# Side-chain replacements in a minibinder against a MarR family regulator

The target is a DNA-binding MarR family transcriptional regulator from Burkholderiaceae.

Target sequence: MPVTTTESSPALNGARPHGASADVDFSLVRNVESRLVRARAALLRELNQAFSGLDLSANEATVLMAIGESVADTPTGLSEVLGVDSGFMSRLLGRLEKRLLLQRSRGVEDRRVVRVALTEVGASMYTRLEQMTPSLLSGRFARLSLAELVELHGLLGKLIGE

Starting binder sequence: GFDYKAYNKEALRKLKKAVKEGDLDRLLELAEEVLETAERVYEEEVRRDAENGEKYSKAFFKALSFLRHARMFHEVVREIVANQR

Here is the predicted structure of the unmutated complex.
Amino acid sequence: MPVTTTESSPALNGARPHGASADVDFSLVRNVESRLVRARAALLRELNQAFSGLDLSANEATVLMAIGESVADTPTGLSEVLGVDSGFMSRLLGRLEKRLLLQRSRGVEDRRVVRVALTEVGASMYTRLEQMTPSLLSGRFARLSLAELVELHGLLGKLIGE
Amino acid sequence: GFDYKAYNKEALRKLKKAVKEGDLDRLLELAEEVLETAERVYEEEVRRDAENGEKYSKAFFKALSFLRHARMFHEVVREIVANQR
């Protein structure tokens, strides 16, 4: 199977781009993006496998943790945290509410605002998630040196626009 | 209450210095110090909730989150140090 003839020499040789090479500079950006996508998928897969014993998806666990950490307490804020649309979030919150892990209420200062809070059962579940998460992530990030991890943190912040 | 922002800023500064110097023992020591601090803060907030007749206060969740992050950091640092030996 021919896989790399598009790697033809870069324009510095004056050759027509006919196999590869003229796009070599642009391939770097695409390759980095591909690795970001694959890295996220790998982390999500590991989290989903770990949380299946609690009958929670990674998205559901993320919502419980975001509420427990006071990162977000509204459906809109939670949608931003997960990067999902409002319809998806509404259905996810509905499932968690049916399981009595969270409850929705109107805000005290502005009753048009919906607030989301953990119930006592949800708080207990959050505590269990707290016990599981450190070991789930350590193996993957320990593939990096600490210097590399610090550098990656900074680079990802730049990419996100932080 | 405990000033999480100031503490995390200081801890990150110490971490960056230890990384620059390549001091693996100091890195592990810093991770352990952060974990011990997080455990103490968590125990204090549990105690304060009990004294106030509360359960699952906002301060409790903040301390629990700090403890979770400290445990994660400690696990990763321990693994990294072990991998470089």

All structures and binding changes described here are computational predictions, not experimental observations.

## Ser65→Gly

Ser65→Gly, in the binder's third helix, is predicted to be advantageous. Serine rests against target Glu69, whereas glycine makes a backbone hydrogen bond to target Tyr126. Binder Arg68 and Glu79 also gain contacts, so removing the side chain may let the helix settle closer. This mutant becomes the parent, the design on which further replacements are made.

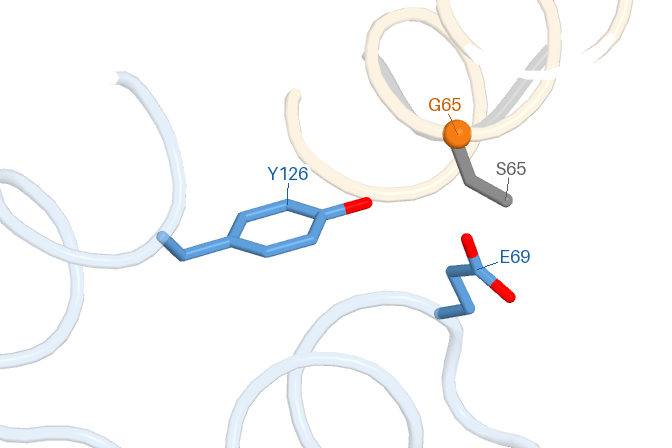
Ser65→Gly, with the old side chain in gray, the new residue in orange, and target Glu69 and Tyr126 in blue. Throughout, dashed lines are the polar contacts of just the one model drawn; the text counts only contacts that most of the models share.

## Leu67→Arg

Leu67→Arg, also in helix 3, is predicted to be strongly advantageous. Leucine only grazes target Glu130, but the longer, positively charged arginine forms a salt bridge with it. That pairing probably outweighs some packing lost by binder Arg71 and Met72. The replacement is carried forward.

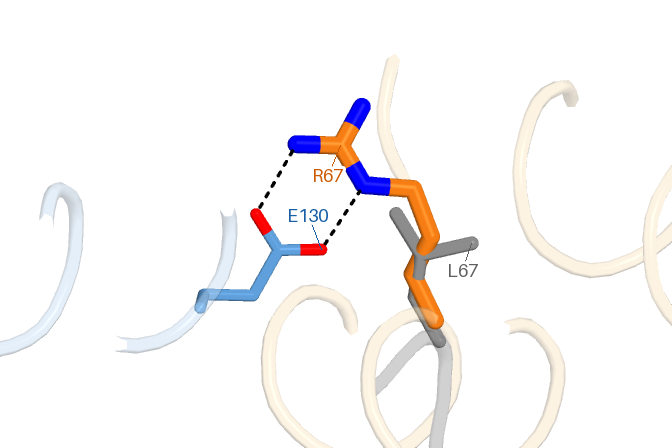
Leu67→Arg beside target Glu130.

## Lys55→Tyr + Leu64→Glu

Together, Lys55→Tyr + Leu64→Glu are predicted to be severely damaging. In the parent, loop residue Lys55 hardly reaches target Glu120, while Leu64 in helix 3 lies against target Tyr126, Thr127 and Glu130. The mutant cannot be placed reliably on the target. Repulsion between the new glutamate and Glu130 is plausible, but neither replacement can be blamed separately. The parent stays.

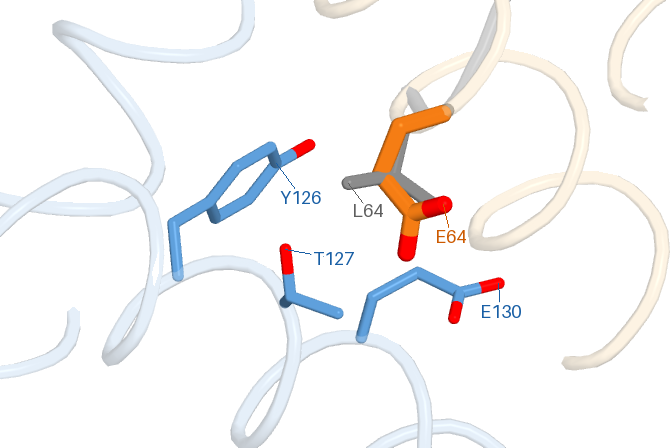
Leu64→Glu laid onto the parent's pose, with target Tyr126, Thr127 and Glu130.

## Leu64→Phe

The single replacement Leu64→Phe is predicted to be highly damaging and is dropped. Phenylalanine touches the same three target residues as leucine, and the binder even gains contacts elsewhere, so the contacts do not explain the loss. The rigid ring may simply fit this surface poorly.

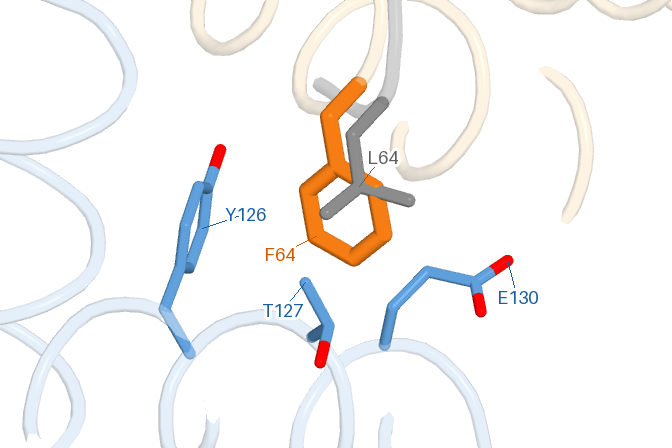
Leu64→Phe against target Tyr126, Thr127 and Glu130.

## Leu27→Ser + Glu79→Lys

The pair Leu27→Ser + Glu79→Lys is predicted to be advantageous. In helix 2, serine gives up most of leucine's contact with target Leu146. In helix 3, lysine keeps glutamate's hydrogen bond to target Ser138 but loses the contacts with Gly139 and Ala142, while binder Ile80 picks up target Ser145. These shifts offer no clear explanation, and neither replacement can take sole credit. Both enter the parent.

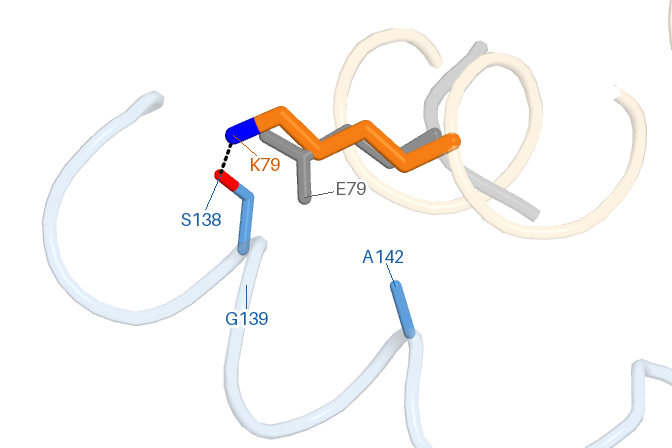
Glu79→Lys near target Ser138, Gly139 and Ala142.

## Val19→His

In helix 1, Val19→His is predicted to be tolerated, with binding essentially unchanged. Valine touches target Leu146 and Ala147; histidine touches Ala147 and Val150, and binder Leu24 takes up Leu146. The exchange seems to balance out, and the parent is retained.

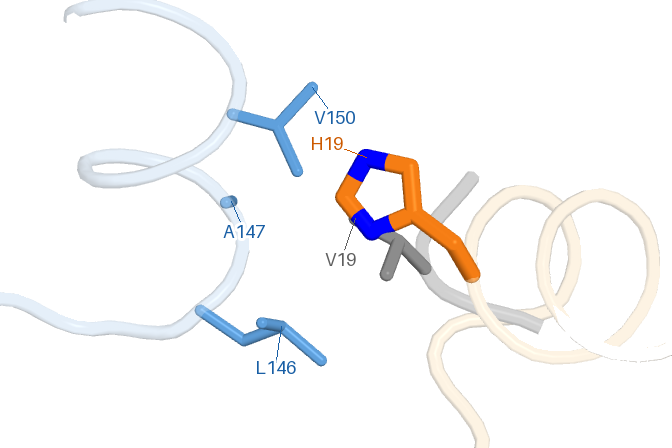
Val19→His alongside target Leu146, Ala147 and Val150.

## Phe60→Asp + Arg71→Tyr

A damaging effect is predicted for Phe60→Asp + Arg71→Tyr, both in helix 3. Aspartate loses phenylalanine's contact with target Thr127, which binder Leu64 also releases. Tyrosine still leans on target Pro134 but cannot replace arginine's salt bridge to Glu130. Either loss could matter, and the mutant is set aside.

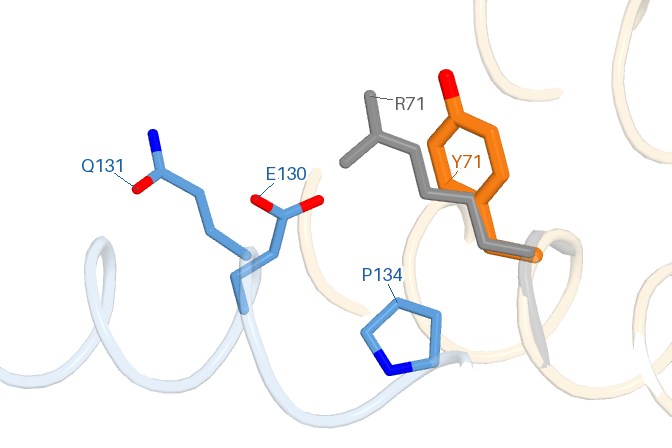
Arg71→Tyr with target Glu130, Gln131 and Pro134.

## Val19→Ala

Val19→Ala is predicted to be neutral. The smaller alanine still reaches target Leu146 and Ala147. Taken with the histidine mutant, this suggests that binder position 19 is undemanding about size. Valine stays.

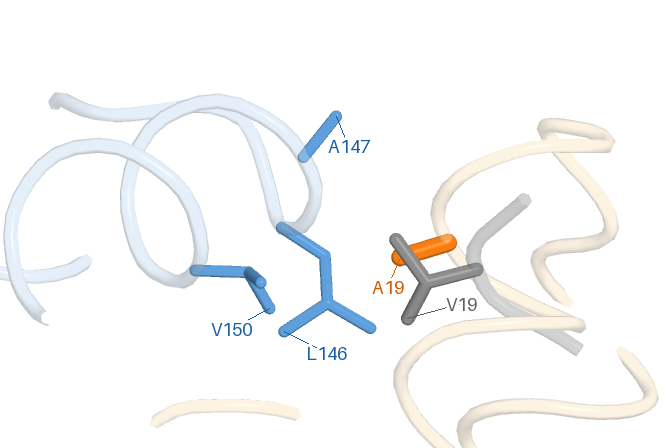
Val19→Ala facing target Leu146, Ala147 and Val150.

## Leu64→Arg + Val76→Leu

The helix 3 mutant Leu64→Arg + Val76→Leu is predicted to be tolerated, without a gain. Arginine keeps the contact with target Tyr126, leaves Thr127 and Glu130, and hydrogen-bonds to the backbone of target Gly68. Leu76 adds target Ala142 and Leu149 to valine's contacts with Ser138 and Phe141. Other binder residues both gain and lose contacts, so opposing effects may be cancelling. Neither replacement is kept.

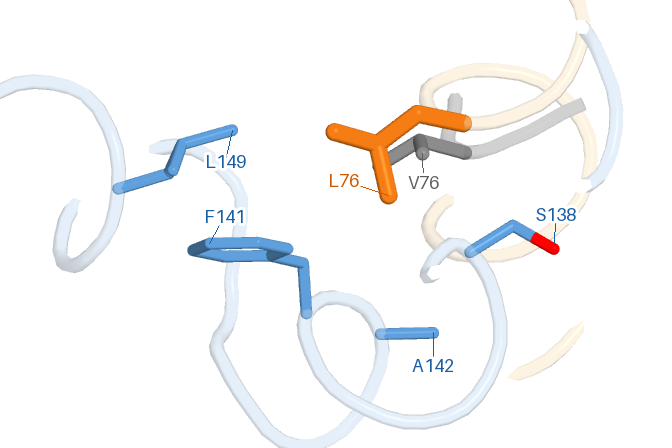
Val76→Leu among target Ser138, Phe141, Ala142 and Leu149.

## Phe61→Leu + Gln84→Met

Little change is predicted for Phe61→Leu + Gln84→Met, and the parent stands. Leu61 retains target Gly68 and Tyr126 and loses Leu118 and Ala123, perhaps compensated by a new backbone hydrogen bond to Tyr126. At the end of helix 3, Gln84 only brushes target Ser145 and Leu146, and methionine finds no lasting partner.

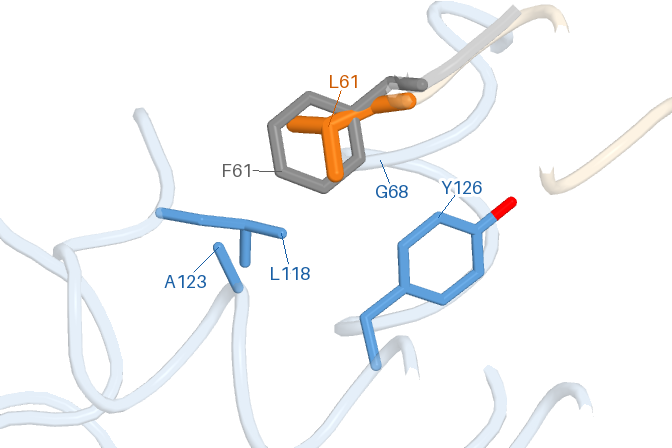
Phe61→Leu with target Gly68, Leu118, Ala123 and Tyr126.

## Arg71→Lys

Arg71→Lys is predicted to be tolerated, on a level with the parent. Lysine preserves both the salt bridge to target Glu130 and the contact with Pro134, suggesting that a flexible, positive side chain suffices here. Arginine remains.

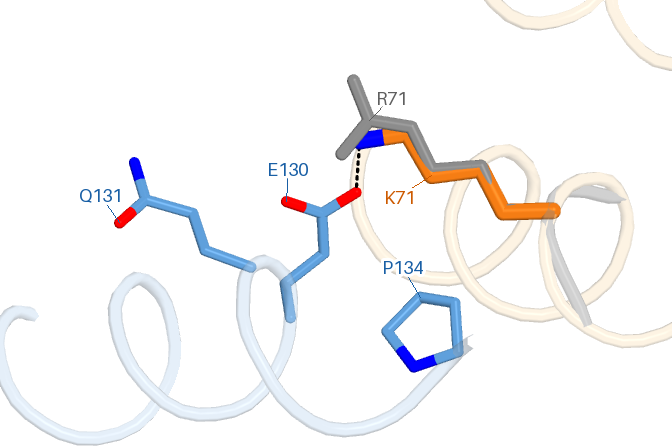
Arg71→Lys next to target Glu130, Gln131 and Pro134.

## Leu15→Tyr

The prediction for Leu15→Tyr, in helix 1, is neutral. Leucine scarcely meets target Leu146, whereas tyrosine reaches target Val150, and binder Leu24 and Ile80 gain contacts too. The added contacts bring no evident benefit, and tyrosine is not adopted.

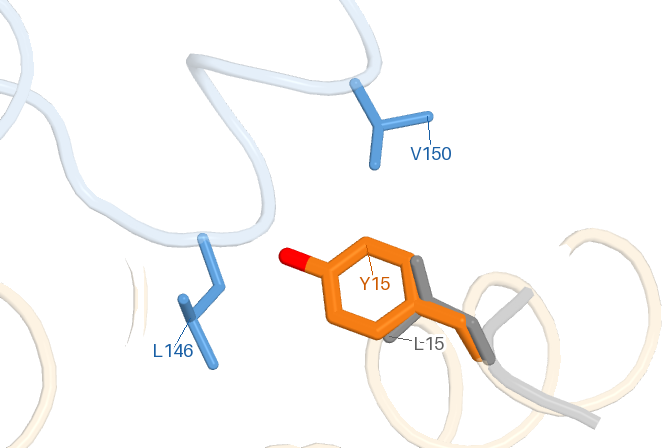
Leu15→Tyr near target Leu146 and Val150.

## Arg68→Ser

Arg68→Ser, in helix 3, is predicted to be damaging. Arginine forms a salt bridge with target Glu69, hydrogen-bonds to Thr133 and lies along Met65, Glu130 and Pro134. The short, uncharged serine keeps only Glu130. New contacts from binder Met72 and Phe73 apparently cannot make up the difference, so the parent keeps arginine.

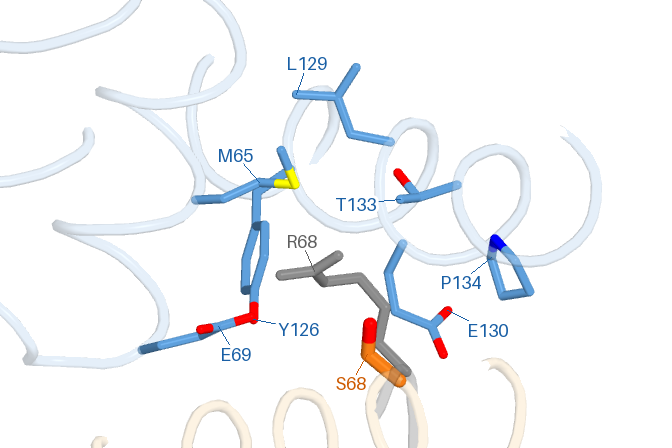
Arg68→Ser amid target residues including Met65, Glu69, Glu130, Thr133 and Pro134.

## Glu75→Pro

Glu75→Pro is predicted to be damaging and is discarded. Both residues merely skim target Pro134 and Ser138, so direct contacts say little. Proline lacks the amide hydrogen needed for helical hydrogen bonding and may distort helix 3, which would fit the shifted contacts of binder Arg68 and Met72.

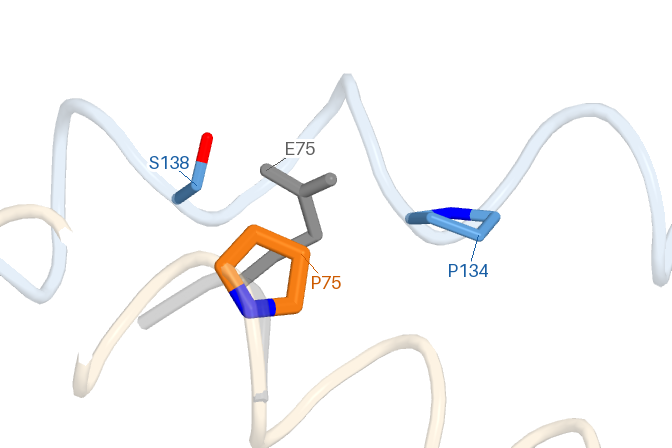
Glu75→Pro opposite target Pro134 and Ser138.

## Val76→Leu

On its own, Val76→Leu is predicted to be damaging. Leucine again extends valine's contacts to target Ala142 and Leu149, but touching more need not mean fitting better, and it may crowd the site. Because it is tolerated alongside Leu64→Arg in the same parent, that arginine appears to offset its cost. Valine is kept.

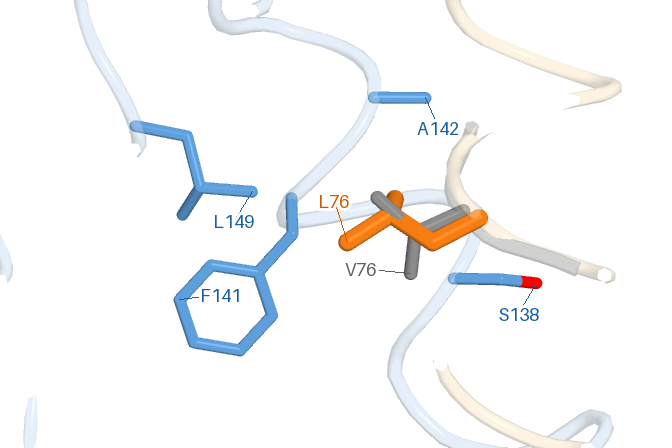
Val76→Leu with target Ser138, Phe141, Ala142 and Leu149.

## Leu15→Phe

An advantageous effect is predicted for Leu15→Phe. The ring trades leucine's glancing contact with target Leu146 for packing against Val150, and binder Val77 now meets Leu146. Tyrosine also reaches Val150 without a benefit, so its hydroxyl may carry a cost in this nonpolar setting. This mutant becomes the parent.

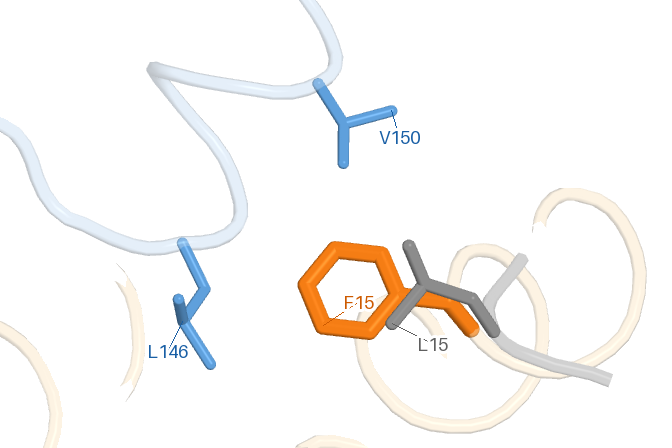
Leu15→Phe beside target Leu146 and Val150.

## Gln84→Glu

Gln84→Glu is predicted to be tolerated, with no appreciable change. In this parent, glutamine rests on target Ser145 and hydrogen-bonds to the backbone of Leu146. Glutamate does both, so the added charge seems unimportant. The parent is unchanged.

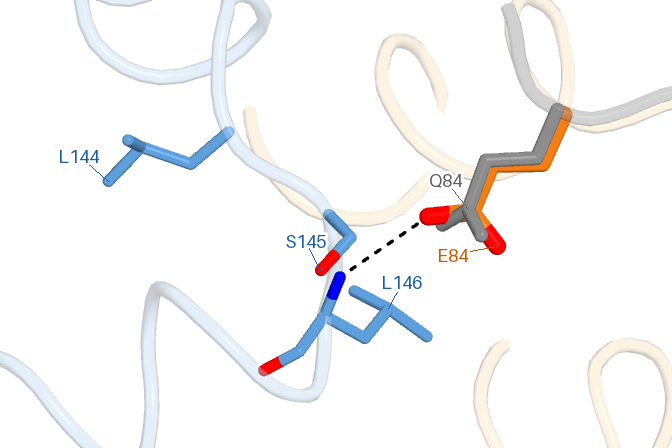
Gln84→Glu with target Leu144, Ser145 and Leu146.

## What the target wants from a binder

The best design carries Leu15→Phe + Leu27→Ser + Ser65→Gly + Leu67→Arg + Glu79→Lys. It is predicted to bind far better than the starting binder, with a confidently modelled interface.

Final sequence: GFDYKAYNKEALRKFKKAVKEGDLDRSLELAEEVLETAERVYEEEVRRDAENGEKYSKAFFKALGFRRHARMFHEVVRKIVANQR

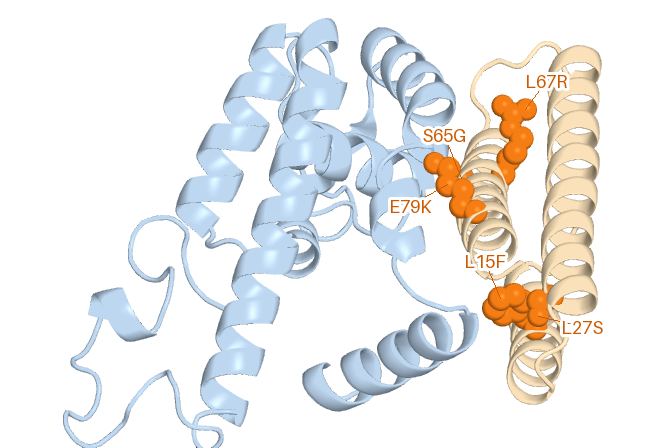
The final complex, with the target in pale blue, the binder in pale orange and the side chains that differ from the start as orange spheres.

The predictions favor an interface carried by binder helix 3, with long, positive side chains facing the target's glutamates. Arg67 and either arginine or lysine at 71 pair with target Glu130, and Arg68 pairs with target Glu69. Nearby, glycine is preferred to serine at binder position 65.

Nonpolar contacts appear to depend on fit more than bulk. The predictions favor leucine over phenylalanine at 64, against target Tyr126 and Thr127, and valine over leucine at 76, against target Ser138 and Phe141. On helix 1, phenylalanine at 15 suits target Val150. Binder positions 19, 61 and 84 accept the alternatives tried, while Ser27 and Lys79 are supported only as a pair.

The predictions argue against shortening Arg68 to serine or placing proline at 75. Acidic residues at 60 or 64 and loss of the positive charge at 71 are also best avoided, although that evidence comes only from double mutants.